Engineer: How does a nanobody grip a patch of helix and loop where greasy side chains and exposed backbone lie between acidic residues? That is the problem posed by this XRE family transcriptional regulator from Thiolapillus brandeum.

The target sequence is: MHMKQENQQLNIPNKVKQLRKSRGITQVDMAGLLGVTQSKISRLERGVIPITVDELAAIADVLDVPVYTLFQFDQAA

The starting nanobody is: QVQLVETGGGLVQPGGSLKLSCAASGSISSLNALGWYRQAPGKQRELVATMNKYGKTESEDSVKGRFTISRDNAKNTVYLQMNSLKPEDTAVYYCNALLVRGLLIKYWGQGTQVTVSS

Predicted structure:
Amino acid sequence: MHMKQENQQLNIPNKVKQLRKSRGITQVDMAGLLGVTQSKISRLERGVIPITVDELAAIADVLDVPVYTLFQFDQAA
Amino acid sequence: QVQLVETGGGLVQPGGSLKLSCAASGSISSLNALGWYRQAPGKQRELVATMNKYGKTESEDSVKGRFTISRDNAKNTVYLQMNSLKPEDTAVYYCNALLVRGLLIKYWGQGTQVTVSS
């Protein structure tokens, strides 16, 4: 069994990626829904750029989840 | 259920302008995103410009400052104003719409040819 690592407790970029994929939404589609570029979605999901609070709210709306869902620590899949 | 039909393509000289139109068979105000894509011969279809349901727009770097997406909800029409056209802009341009209703639904037009050539 994998031991929990400190950098896995809160990983908002990965949570966004997992939720997007579970809805069958590509990065290009997500970019269109958010009014941004695909490359921005890619950088955002890889944690290369910060996600603003306003961006998190828009992401939650597009993914049809409550905003607090994006702040939940991941448990096994 | 939504049909998209592009018009306004054609042959234009470098430095010229064109305005593409995309007429929708239903209300565009209920759609989550509107966009234009293009596909040049031998290349993958690429996103050109988008507008989300809140009116936020974005365009790819290669066309930024030259192409502008807009819409007229009363006419159920989305536009692409293309200025300072270059031969590299030669492609078939497609109108696209996204609808989120639990799942993502995508609508595509048939495309309109834009050729930039002297």

Analyst: All structures and binding outcomes here are computed, not measured. Numbering runs sequentially along each chain, with no antibody scheme. The target offers L33, L34 and V36 for nonpolar contact, glycines at G32 and G35, and negative charges at D29 and D61. The binder starts with CDR1 against L33, CDR2 along L33 to T37 and beside D61, and CDR3 around D29 and L33. Each step is compared with the incumbent, the best design so far.

Engineer: The first step is N32→Y in CDR1, where the asparagine only grazes the target's L33. What happens?

Analyst: It is predicted to be very harmful. No reliable bound arrangement emerges. The ring may be too bulky here, though such a faint original contact explains little.

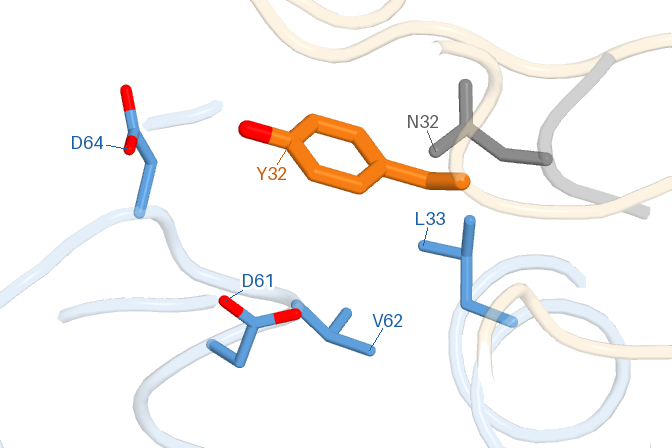
N32→Y near the target's L33, D61, V62 and D64, with the old side chain gray, the new one orange and target residues blue. Dashes in these pictures mark polar contacts in a single prediction; the discussion ignores those that don't recur across predictions.

Engineer: In CDR3, K106 forms a salt bridge with the target's D29. What about K106→Y?

Analyst: That is predicted to be severely harmful, and the binder has no dependable placement. Tyrosine cannot supply the positive charge that pairs with D29, which is the likely cost.

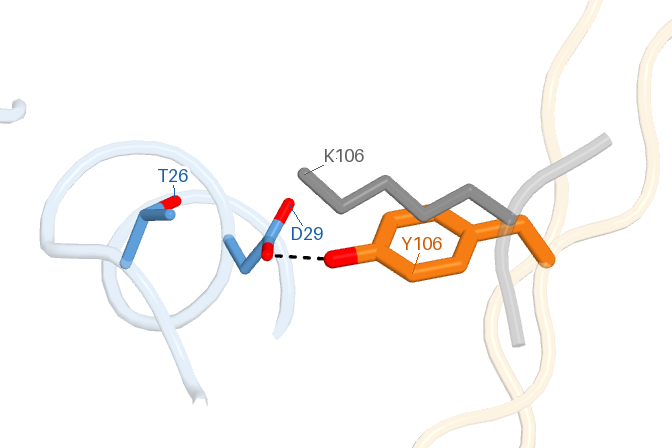
K106→Y beside the target's T26 and D29.

Engineer: Y54 in CDR2 hydrogen-bonds to the target's D61. How does Y54→K fare?

Analyst: The swap is predicted to be harmless, with no gain either, so the incumbent stays. The lysine finds no lasting partner, and the binder's K53 loses its salt bridge to D61. Those bonds may contribute little, perhaps because water competes for them.

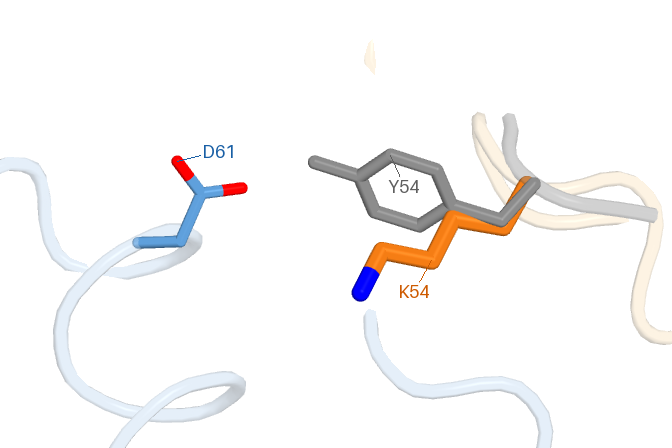
Y54→K with the target's D61.

Engineer: Take E58→D/S59→T in CDR2. E58 lies against the target's V36 and T37, while S59 has no regular contact.

Analyst: The pair is predicted to be harmful and leaves the docking uncertain. Aspartate holds its charge closer to the backbone, which might suit V36 poorly, but the two mutations cannot be judged separately.

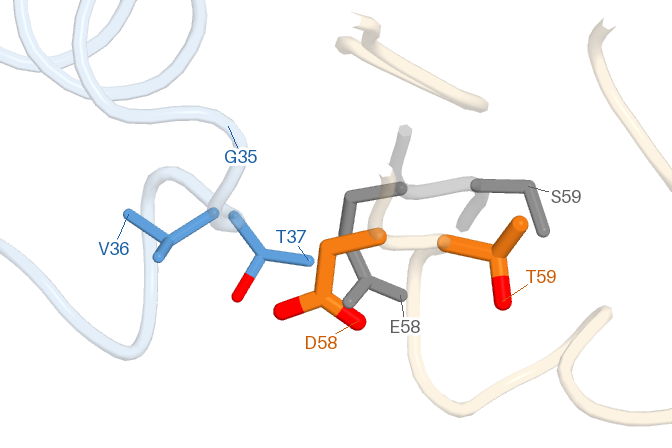
E58→D/S59→T near the target's G35, V36 and T37.

Engineer: And E58→A alone, at that same contact with V36 and T37?

Analyst: This one is predicted to be helpful, and it becomes the incumbent. Alanine keeps the V36 contact, the binder's framework L47 reaches the target's V28, and its T50 and N52 meet G35. N52 lets go of L33, including a backbone hydrogen bond, and K53 loses its bridge to D61. Removing a long, charged side chain probably lets the surfaces settle closer.

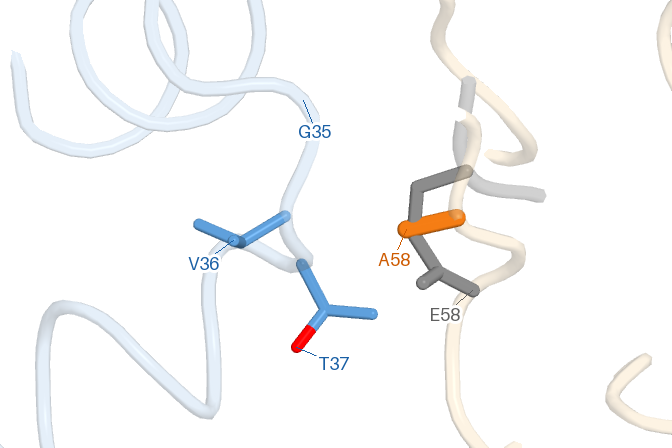
E58→A against the target's G35, V36 and T37.

Engineer: A33 in CDR1 rests on the target's G32 and L33. What does A33→R do?

Analyst: It is predicted to be highly harmful, with no convincing complex. A methyl group fits against this helix, whereas arginine probably finds too little room.

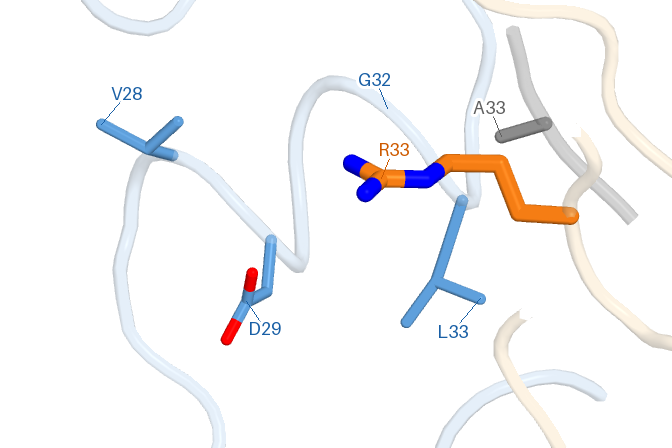
A33→R facing the target's V28, D29, G32 and L33.

Engineer: Next is T50→P, at the start of CDR2. The threonine touches the target's G32 and G35.

Analyst: Proline is predicted to be helpful and is carried forward. It sits against G35 and V36, while the binder's L98 gains contact with G32 and its K56 leaves G35. A compact nonpolar ring plausibly suits the shallow surface around these glycines better than a hydroxyl does.

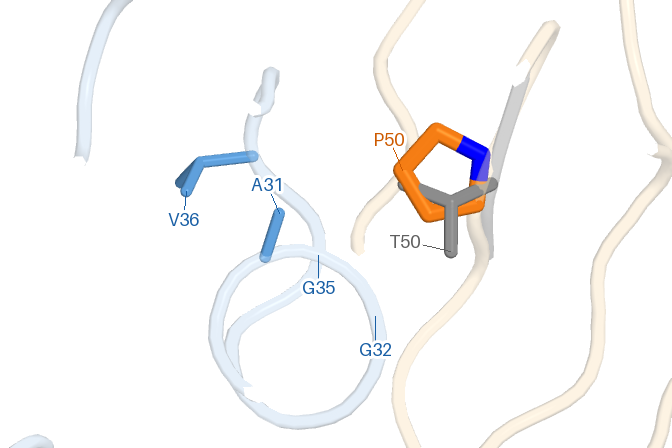
T50→P with the target's A31, G32, G35 and V36.

Engineer: What of V100→L/L103→R in CDR3? V100 contacts the target's L33, and L103 has no consistent partner.

Analyst: Together they are predicted to be helpful, so both join the incumbent. L100 still meets L33, and R103 makes no steady contact. Leucine may cover L33 more fully, or arginine may favor an exposed position near an acidic surface. Neither can be given the credit alone.

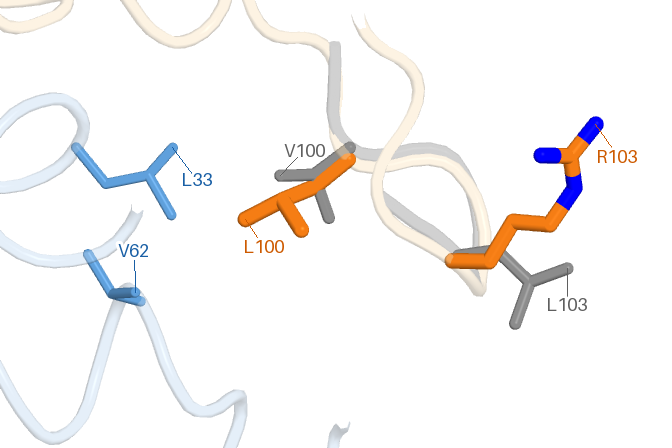
V100→L/L103→R with the target's L33 and V62.

Engineer: The binder's A33 now touches the target's L33. How about A33→L?

Analyst: The mutation is predicted to be very harmful, and no trustworthy binding geometry appears. Since greasy leucine and charged arginine both fare badly, size is the likelier obstacle.

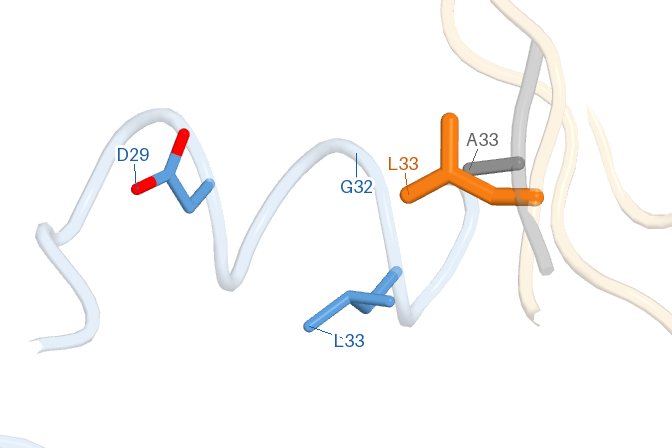
The binder's A33→L facing the target's D29, G32 and L33.

Engineer: Back at the salt bridge to the target's D29, what comes of K106→R?

Analyst: It is predicted to be neutral, and the incumbent keeps lysine. Arginine preserves the bridge and adds a hydrogen bond to the backbone of the target's G24, while contact with G32 passes from the binder's L98 to its A33. Set beside tyrosine, this suggests that positive charge is what counts.

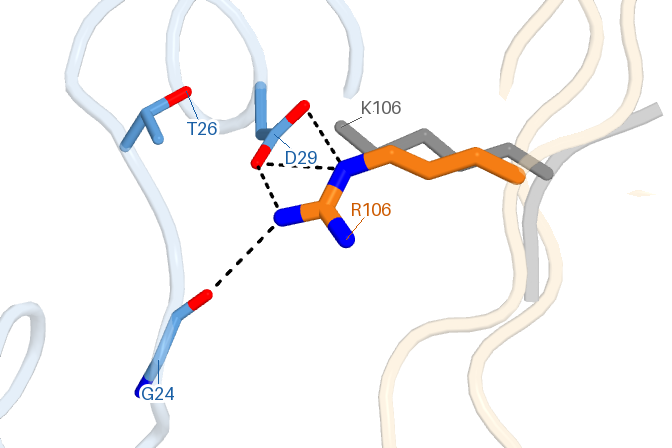
K106→R with the target's G24, T26 and D29.

Engineer: M51 in CDR2 only brushes the target's G32. What follows from M51→L?

Analyst: That is predicted to be harmless but no improvement, so methionine stays. Leucine holds no contact with the target. Elsewhere, the binder's N52 hydrogen-bonds to the L33 backbone, Y54 bonds to D61, and L100 reaches V62, all without net benefit. Position 51 probably serves mainly the nanobody's own fold.

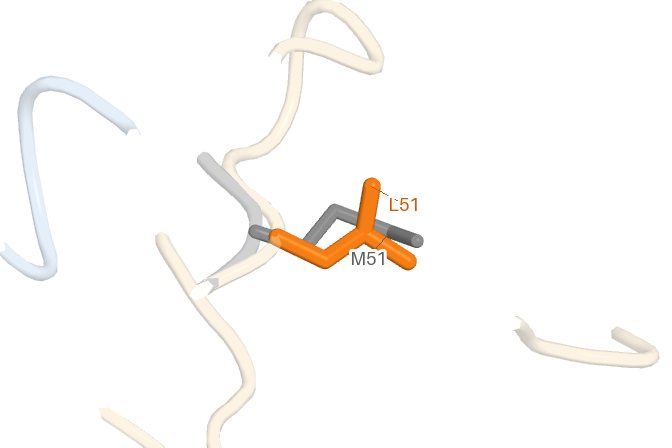
M51→L, with no target residue close enough to be drawn.

Engineer: The binder's A58 sits against the target's V36. What about A58→K?

Analyst: Lysine is predicted to be strongly harmful. It touches T37 in place of V36, and the binder's A33 picks up G32. As with glutamate, a long, charged side chain seems to spoil the close fit at this loop.

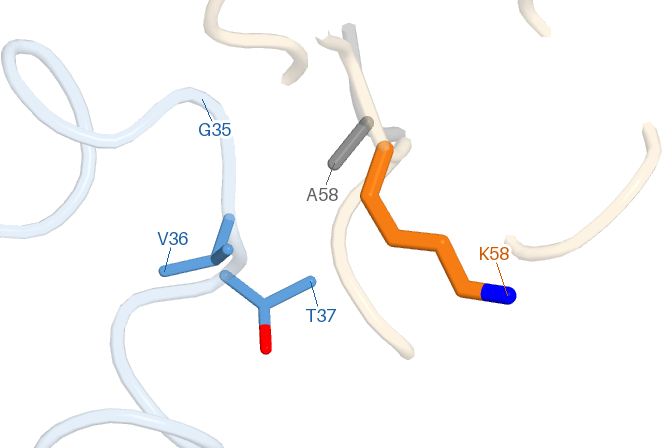
The binder's A58→K by the target's G35, V36 and T37.

Engineer: N52 in CDR2 lies against the target's L34 and hydrogen-bonds to its backbone. How does N52→R do?

Analyst: It is predicted to be very harmful. Arginine touches L34 and the target's own A58, but the hydrogen bond is gone. The binder's K53 loses the bridge to D61 that it has in the incumbent, while L100 gains V62. Asparagine's short amide probably meets the backbone at a distance arginine cannot match.

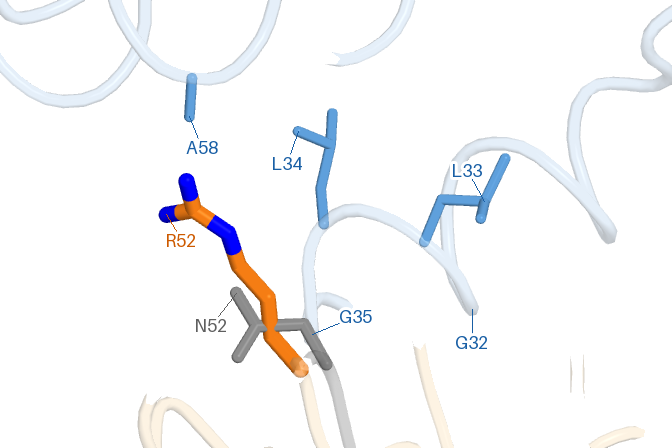
N52→R among the target's G32, L33, L34, G35 and A58.

Engineer: And N52→L, replacing that same partner of L34 with something nearer its size?

Analyst: This too is predicted to be severely harmful. Leucine touches the target's L33, L34 and G35 but cannot hydrogen-bond. On the binder, P50 loses V36, K53 loses D61, and L100 shifts from L33 to V62. Both replacements suggest that nonpolar contact cannot make up for the backbone bond.

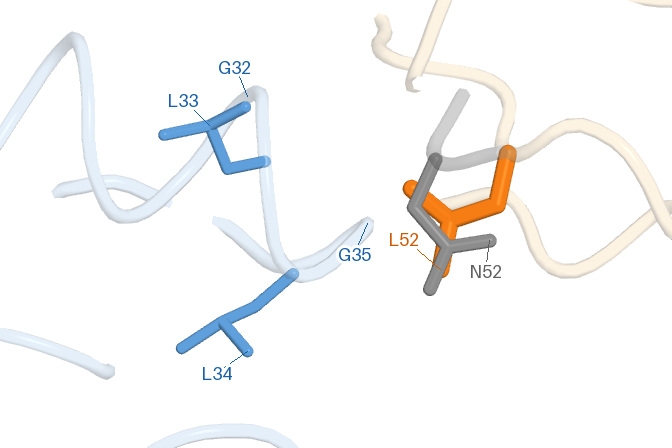
N52→L among the target's G32, L33, L34 and G35.

Engineer: L100 in CDR3 leans on the target's L33. What is the effect of L100→P?

Analyst: Here proline is predicted to be harmful. It still touches L33, so the contacts do not explain the decline. It may cover less surface or constrain the loop awkwardly.

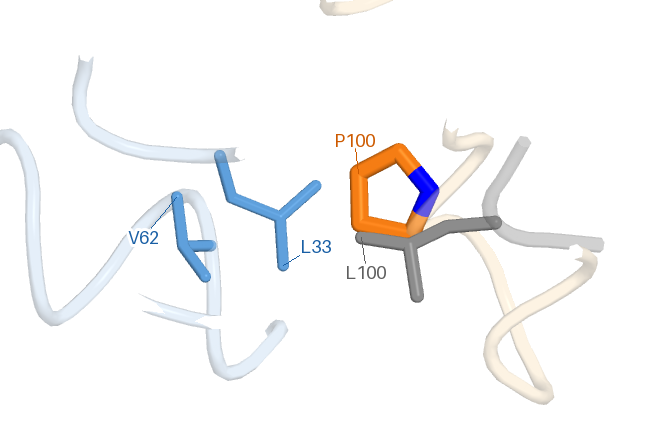
L100→P near the target's L33 and V62.

Engineer: Consider A58→H/L98→S. The binder's A58 meets the target's V36, and L98 in CDR3 covers G32 and L33.

Analyst: The combination is predicted to be highly harmful, with no credible docked structure. Histidine adds bulk beside the loop, and serine removes nonpolar cover from the helix. Either or both could be responsible.

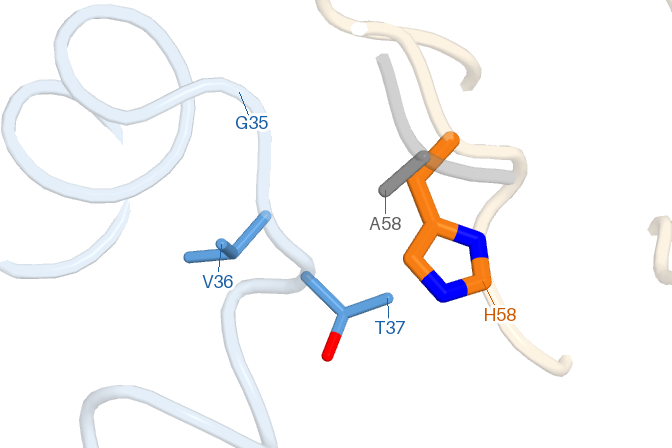
The binder's A58→H near the target's G35, V36 and T37.

Engineer: What about A58→T alone, again where alanine meets the target's V36?

Analyst: Threonine is predicted to be harmful, though less so than lysine. It retains V36 and adds T37, and the binder's L100 reaches V62. Even a small, uncharged branch appears to be more than this spot comfortably takes.

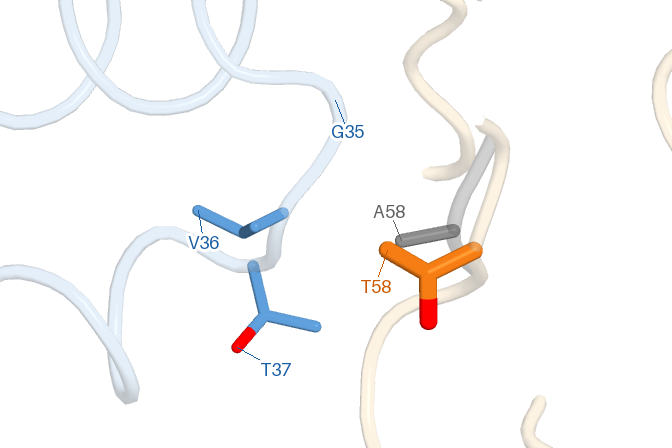
The binder's A58→T against the target's G35, V36 and T37.

Engineer: Which design comes out best overall?

Analyst: The one carrying T50→P/E58→A/V100→L/L103→R. It is predicted to bind far better than the start, and its modelled interface is confident.

Its sequence is: QVQLVETGGGLVQPGGSLKLSCAASGSISSLNALGWYRQAPGKQRELVAPMNKYGKTASEDSVKGRFTISRDNAKNTVYLQMNSLKPEDTAVYYCNALLLRGRLIKYWGQGTQVTVSS

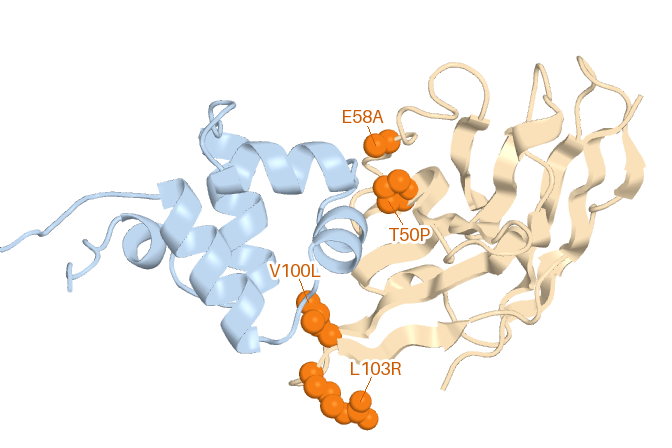
The whole final complex, with the target pale blue, the binder pale orange and the side chains that differ from the start as orange spheres.

Engineer: So what does this target want from a binder?

Analyst: The predictions favor a close, mostly nonpolar fit over the target's G32 to V36. The binder supplies alanine at 33 against L33, proline at 50 over G32, G35 and V36, and alanine at 58 against V36. Its leucines at 98 and 100 cover L33, and L104 lies against D29. The framework contributes too, with Y37 and L47 on the target's V28, and E60 touching T37 and hydrogen-bonding to the Q38 backbone, though these positions are not varied.

Among polar contacts, the predictions favor asparagine at 52 for the target's L34 backbone, and lysine or arginine at 106 for D29. The binder's K53 pairs with D61, but that bridge seems more dispensable, and positions 51 and 54 tolerate the substitutions tried. They disfavor tyrosine at 32, bulk at 33 or 58, proline at 100, and giving up either the amide at 52 or the positive charge at 106.